Designing a minibinder against a putative NUDIX hydrolase

The binder covers a surface of loops, short stretches of strand and a little helix on its target, a putative NUDIX hydrolase from Rhodocyclales. This surface mixes aromatic rings with positively charged side chains and small polar residues. The binder is a miniprotein of 63 residues.

Target sequence: MTATQLSCGLLVINELGELLVGHSTGSRHWDLPKGLIEEAEDPANCALREAREEFGLMFGPEQLVDLGRHAYYRGKDLHLFTVRTSSAETRPDQCRCTSYFDHYATGKRVPEIDGFAWADDVQLDGWLAKNMRRLLLENGLLARARILAGIGQ

Starting binder sequence: VTPVDLNDPAVRVLLDRLEDLPDVESVKGVIPLDEGRYLAIVVDDRGETRVYEISADNIRPLR

Co-folded model of the target and the binder:
Amino acid sequence: MTATQLSCGLLVINELGELLVGHSTGSRHWDLPKGLIEEAEDPANCALREAREEFGLMFGPEQLVDLGRHAYYRGKDLHLFTVRTSSAETRPDQCRCTSYFDHYATGKRVPEIDGFAWADDVQLDGWLAKNMRRLLLENGLLARARILAGIGQ
Amino acid sequence: VTPVDLNDPAVRVLLDRLEDLPDVESVKGVIPLDEGRYLAIVVDDRGETRVYEISADNIRPLR
Repeated sequence: MTATQLSCGLLVINELGELLVGHSTGSRHWDLPKGLIEEAEDPANCALREAREEFGLMFGPEQLVDLGRHAYYRGKDLHLFTVRTSSAETRPDQCRCTSYFDHYATGKRVPEIDGFAWADDVQLDGWLAKNMRRLLLENGLLARARILAGIGQ
Repeated sequence: VTPVDLNDPAVRVLLDRLEDLPDVESVKGVIPLDEGRYLAIVVDDRGETRVYEISADNIRPLR
């Protein structure tokens, strides 16, 4: 019945090849900035909007490298982009989430993302949810993103 | 009222078992019921929200 949903997201990579991730409030998992595409929105603008809303990041479309559309799980695809930054220019302690929801356990209005970090592959293997881990690590999308962003593999 | 400690080894074991289920994509939150029993808010492999009851003896969907 349902058409495949599309979310768009941004792999923010620093000079060390680390990925910027945010902790999903109330969960064990960390994620990249992503969200559902809106009507009449193109995927690059969606990824930039979600990065702005969830991580407080301000990148321009000319900075993005298109990684394409990928199957994420049944019924949902991801269209992903990567951007190279530096750990000095993009700092986790200056990221902020302005997207809020009512938390399932407490009923309190909390940000969707309550922490930010640069993560290497060891941390990502433990932190990512299973389908994002499969896509980025097992299927090699993050390694490809590093190459396209000019980071040595 | 009191948030579940997601680093508690007993809780982590239950969440590992829950997340190993093929139709579970991720766990969004955990609510304590009583000692050793929890409700888990889950996104399934179709992107829909489900609630599971989890304990050492039982992992089952409630809706």

Nothing here is measured in a lab: the structures are computed, and each effect is called from a model's assessment of the interface.

In the starting design, the binder's first helix lies against target R28, with binder D16 and E19 forming salt bridges to it. The loop that follows makes backbone hydrogen bonds with target K130. The binder's first strand runs from target Y72 and Y73 to Y104 and A105, and a later loop meets target R74. This design is the first lead. Each variant makes one substitution in the current lead and replaces it only if predicted to be better.

Variant 1. The thing to know about E25Q is that it is predicted to weaken the interaction with the target greatly. In the lead, E25 sits on the binder's first strand, hydrogen bonding to target Y72 and resting against target Y73. With glutamine, the model cannot place the binder reliably. Glutamine has nearly the shape of glutamate but is neutral, and it swaps an acceptor oxygen for a donor group, so the carboxylate itself may be what matters. The lead keeps E25.

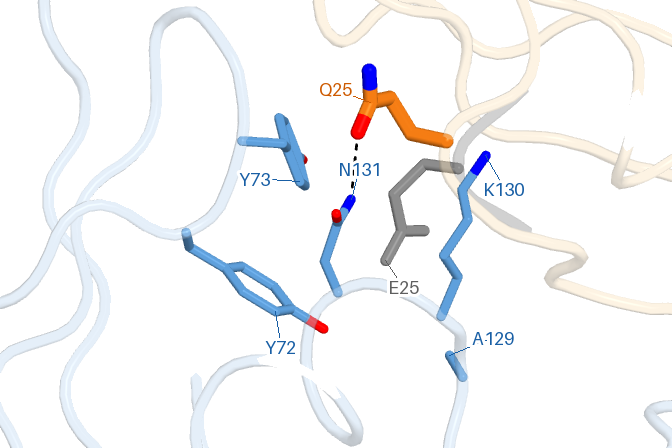
E25Q is shown with target Y72, Y73, A129, K130 and N131, with the old side chain in gray, the new one in orange and the target's residues in blue. In every panel, a dashed line is a polar contact in that particular model; some don't hold up in repeat predictions, and the text doesn't count them.

Variant 2. The binder with L21P is predicted to underperform the current lead by a wide margin. L21 lies in the loop after the first helix and makes a backbone hydrogen bond with target K130, whereas the proline variant has no dependable bound arrangement. Proline restricts the backbone and lacks an amide hydrogen, so it plausibly disturbs the loop shape that this bond requires. L21 stays.

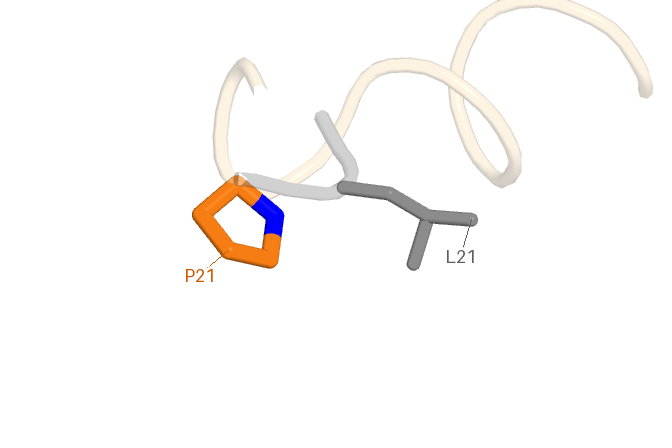
L21P is shown laid onto the earlier design's pose, with no target residue close enough to be drawn.

Variant 3. With G29L, the binder is a much weaker predicted hit than the current lead. G29, on the first strand, only grazes target G26. Leucine adds a branched hydrophobic side chain, and the modelled complex becomes too uncertain to read contacts from. Its shape may fit the available space poorly, although one side chain cannot tell us whether the trouble is shape or size. The substitution is dropped.

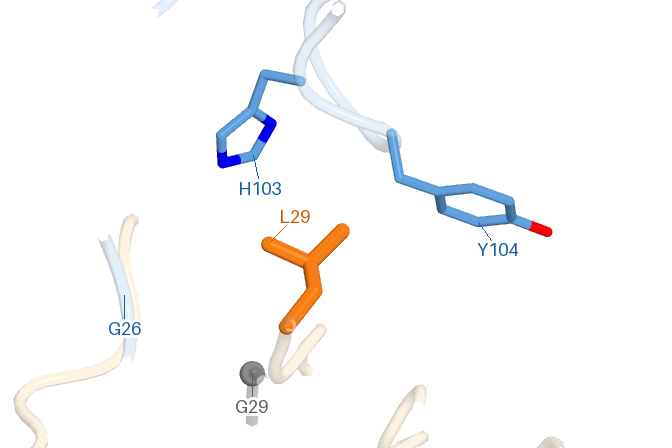
G29L is shown with target G26, H103 and Y104.

Variant 4. Set against the current lead, G29M comes out better in the prediction. Where glycine hardly reaches target G26, methionine settles against it and against the rings of target F101, H103 and Y104. Methionine is about as large as leucine, but it is unbranched and flexible, and its sulfur interacts well with aromatic rings. It probably bends into a space that leucine cannot use, which is a reason to try more than one hydrophobic shape at a position. G29M is carried forward.

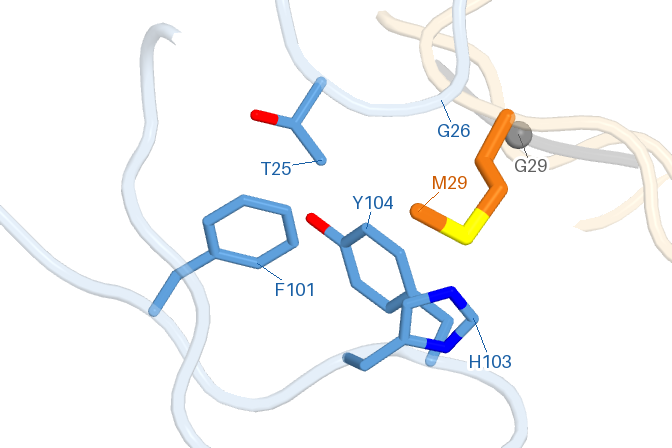
G29M is shown with target T25, G26, F101, H103 and Y104.

Variant 5. The model suggests that M29D leaves affinity for the target far lower than before. Aspartate makes a hydrogen bond to target H103 and still touches Y104, but it gives up methionine's packing against target G26 and F101. A short, charged side chain is costly to strip of water, and the new bond seems to be poor compensation among these rings. The lead keeps M29.

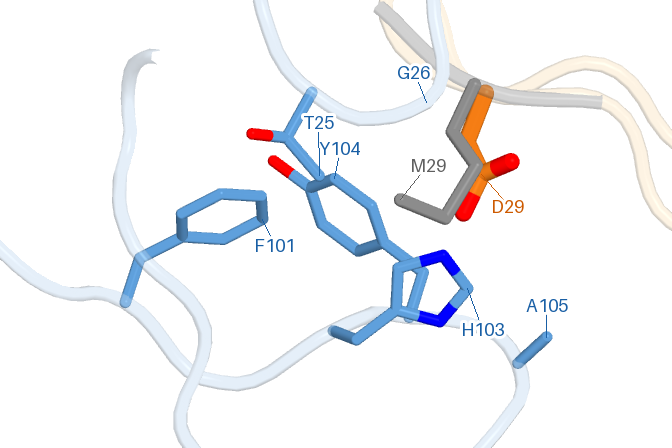
M29D is shown with target T25, G26, F101, H103, Y104 and A105.

Variant 6. The P22K variant is expected to be much less able to bind the target. P22, in the loop after the binder's first helix, has only glancing contact with target K130, and with lysine there the model finds no convincing placement for the binder. So slight a contact does not explain the loss. Proline may hold the loop in shape, or a positive charge may be unwelcome near target K130. P22 stays.

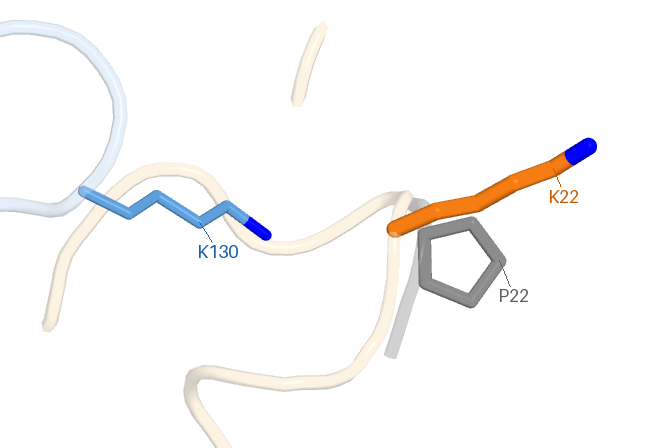
P22K is shown with target K130.

Variant 7. The thing to know about K28R is that it strengthens the predicted interaction with the target. In the current lead, K28 on the first strand makes a backbone-to-backbone hydrogen bond with target S27, and it both hydrogen bonds to and leans on target Y104. Arginine trades these for packing against target S24 and F101 and a hydrogen bond to the backbone of target T25. Elsewhere, binder E25 gains contact with target N131. Since the charge is unchanged, the benefit likely comes from arginine's longer reach and flat guanidinium group. K28R joins G29M in the lead.

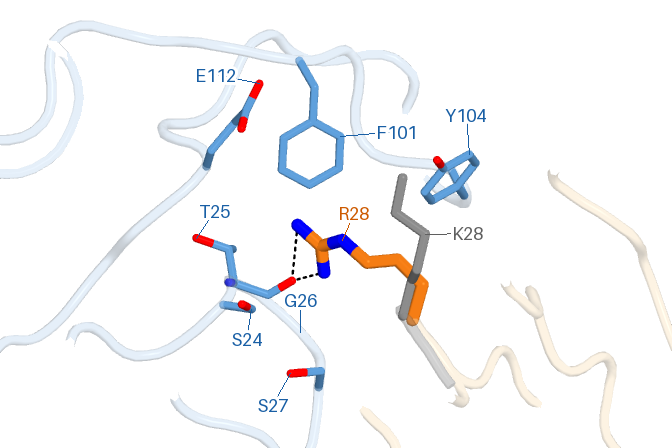
K28R is shown with target S24, T25, G26, S27, F101, Y104 and E112.

Variant 8. The binder with E19H falls far short of the current lead in predicted binding. E19, on the first helix, forms a salt bridge with target R28, hydrogen bonds to and lies against target H29, and makes a backbone hydrogen bond with target K130. The histidine variant yields no trustworthy complex. Histidine is shorter and mostly neutral, so it presumably cannot stand in for an acid paired with the target's arginine. E19 is retained.

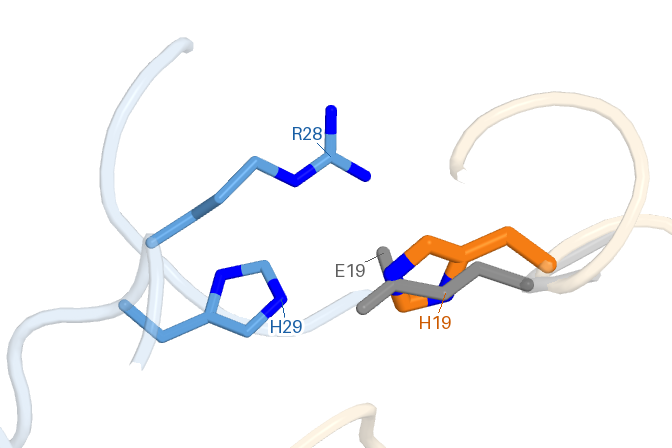
E19H is shown laid onto the earlier design's pose, with target R28 and H29.

Variant 9. With I41L, the binder is modelled as a much weaker hit than the current lead. At this position on the second strand, isoleucine and leucine both rest against target Y104, so the contacts do not explain the result. Isoleucine branches next to the backbone and generally favors strands, which might help it support the binder's sheet. Even a swap between isomers can be costly, and I41 stays.

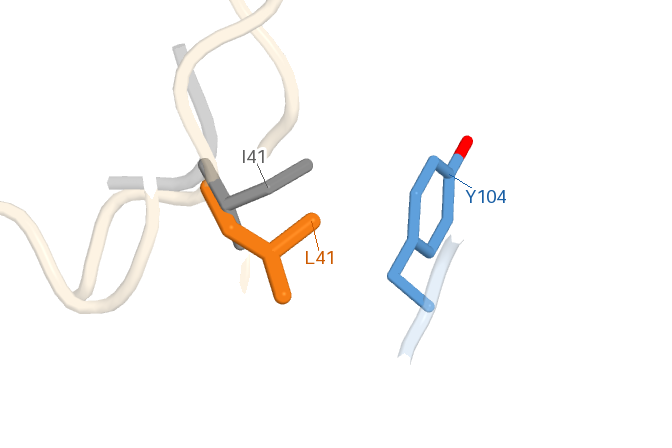
I41L is shown with target Y104.

Variant 10. Compared with the current lead, R28S is computed to be far worse. Binder R28 lies against target S24 and F101 and hydrogen bonds to the backbone of target T25, while serine only brushes target T25, G26 and S27. Serine can form hydrogen bonds too, but it appears too short to replace the arginine's contacts. The lead keeps its arginine.

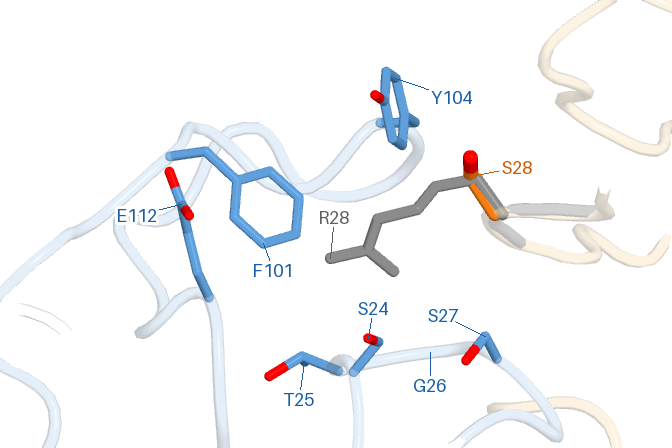
Binder substitution R28S is shown with target S24, T25, G26, S27, F101, Y104 and E112.

Variant 11. The model suggests that D45G lowers affinity for the target sharply. D45, in the loop after the binder's second strand, forms a salt bridge with target R74, and with glycine the binder's position on the target becomes uncertain. Glycine removes the charge and also loosens the backbone. Either could account for the loss, and this variant does not separate them. D45 remains.

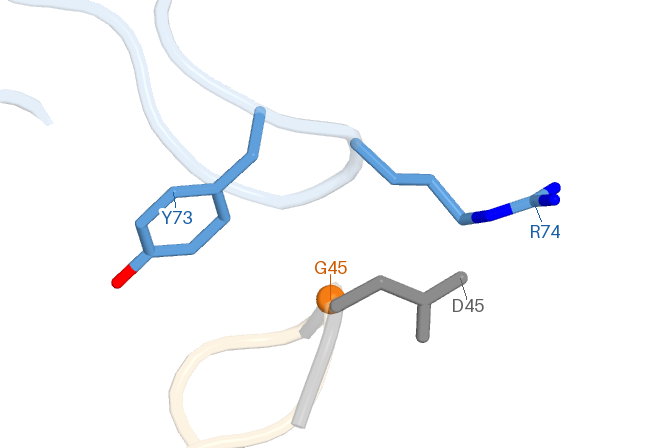
D45G is shown laid onto the earlier design's pose, with target Y73 and R74.

Variant 12. The V24E substitution is expected to leave the binder far less able to bind the target. V24 sits just before the first strand and makes a backbone hydrogen bond with target K130, but no reliable complex emerges with glutamate. An acid near a lysine can look attractive, yet the existing bond involves the backbone, and valine may help to position it by supporting the loop. The lead keeps V24.

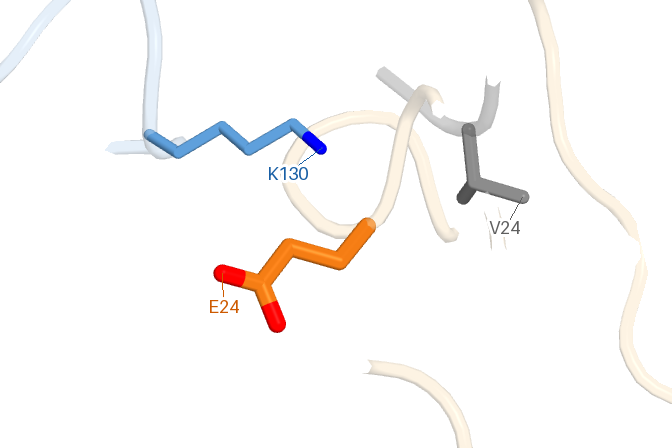
V24E is shown laid onto the earlier design's pose, with target K130.

Variant 13. The thing to know about E25I is that it greatly weakens the modelled interaction. In the current lead, E25 hydrogen bonds to target Y72 and N131 and packs against target Y73 and N131. Isoleucine retains only the contact with Y73, and binder R46 also loses its packing against target R74. Together with E25Q, this suggests that neither hydrophobic bulk nor a neutral amide replaces the acid here. The substitution is discarded.

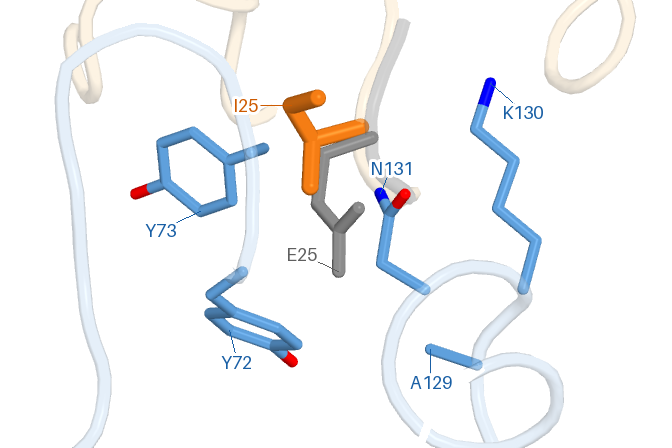
E25I is shown with target Y72, Y73, A129, K130 and N131.

Variant 14. The binder with R28G is predicted to trail the current lead by a long way. The arginine's packing against target S24 and F101 and its bond to target T25 disappear, leaving glycine in faint contact with target G26 and S27. Its neighbors gain something: binder M29 packs against target T25 and G26, and binder V30 forms a backbone-to-backbone hydrogen bond with G26. These gains apparently do not make up for the missing side chain, in keeping with the serine result. Binder R28 stays.

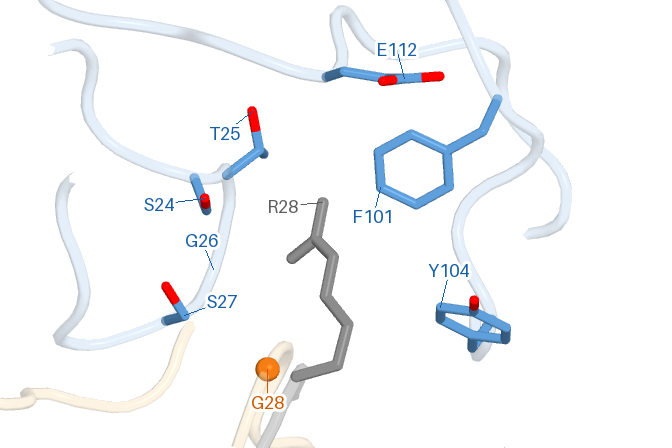
Binder substitution R28G is shown with target S24, T25, G26, S27, F101, Y104 and E112.

Variant 15. With E25D, the binder is a stronger predicted hit than the current lead. Aspartate loses the hydrogen bond to target Y72 but keeps the one to N131, along with the packing against Y73 and N131. It adds a hydrogen bond to the backbone of target N131 and a backbone-to-backbone bond with target K130, while binder V43 now meets target Y73. The same charge on a shorter side chain may let the strand sit closer to the target. E25D is carried forward.

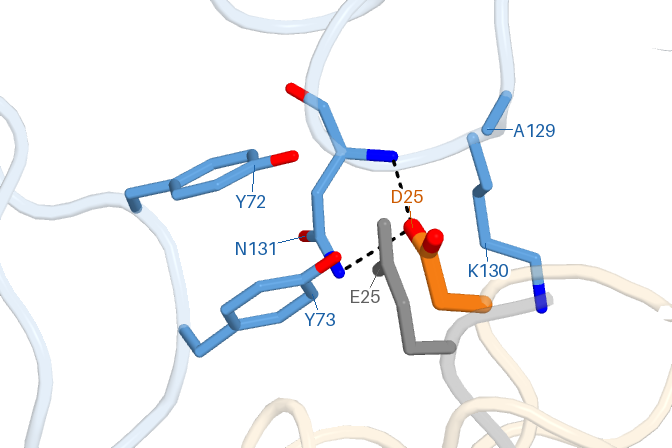
E25D is shown with target Y72, Y73, A129, K130 and N131.

Variant 16. Against the current lead, D20E is computed to be roughly equivalent. At this position on the first helix, both acids only skim target K130. A salt bridge appears elsewhere, between binder E48 and target K76, without any clear benefit, so an extra contact in a model need not mean a better design. The lead keeps D20.

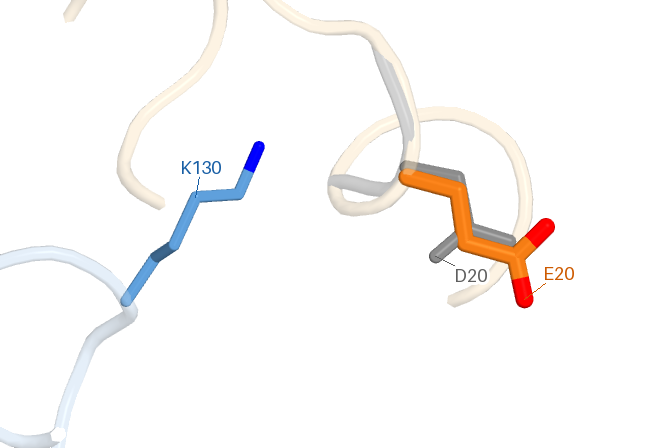
D20E is shown with target K130.

Variant 17. The model suggests that D20Y leaves affinity for the target about where it was. Tyrosine, like aspartate, makes only marginal contact with target K130. Removing a charge and adding a large ring has little effect, which suggests that this side chain contributes little to the interface. The lead is unchanged.

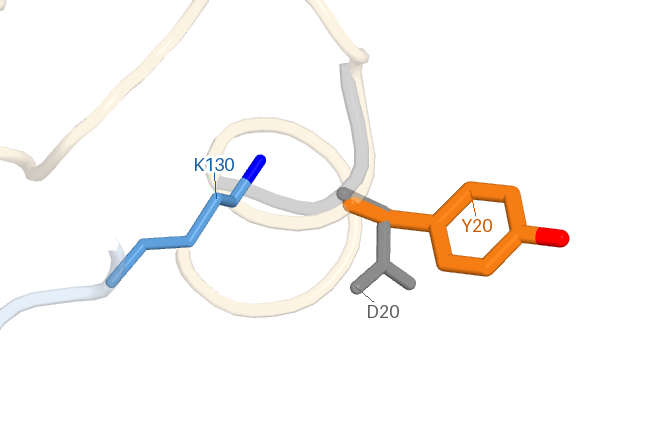
D20Y is shown with target K130.

The best design overall carries E25D, K28R and G29M. It is predicted to be far better than the starting design, and its interface is modelled with confidence.

Final binder sequence: VTPVDLNDPAVRVLLDRLEDLPDVDSVRMVIPLDEGRYLAIVVDDRGETRVYEISADNIRPLR

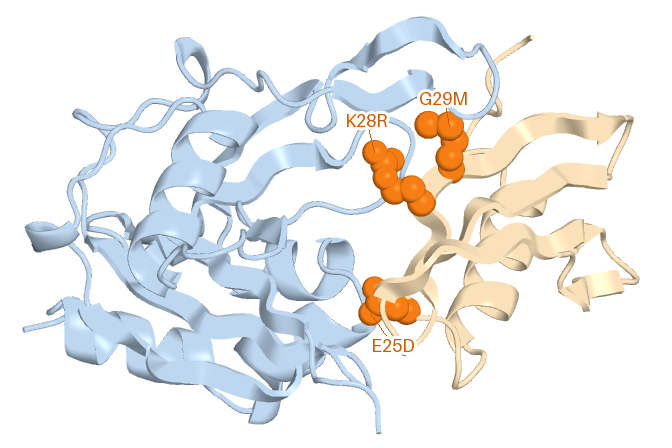
The whole final complex is shown with the target in pale blue, the binder in pale orange and the side chains that differ from the start as orange spheres.

The predictions favor a binder whose first strand fits the target closely. At binder position 25 they favor a short acid that bonds with target K130 and N131, with aspartate ahead of glutamate, and glutamine and isoleucine far behind. At position 28 they favor arginine, which reaches target S24, T25 and F101, over lysine, serine or glycine. At position 29 they favor flexible, hydrophobic methionine against target F101, H103 and Y104, over glycine, branched leucine or charged aspartate.

Around that strand, the predictions favor keeping the binder's acids E19 and D45 opposite target R28 and R74, and binder I41 against target Y104. They disfavor the changes tried at binder L21, P22 and V24, in the loop that runs past target K130, while binder position 20 tolerates either acid or tyrosine. The changes to avoid, on these predictions, are removing the acids that engage the target, putting a new proline or charge into that loop, and trading close packing against the aromatic patch for small or acidic side chains.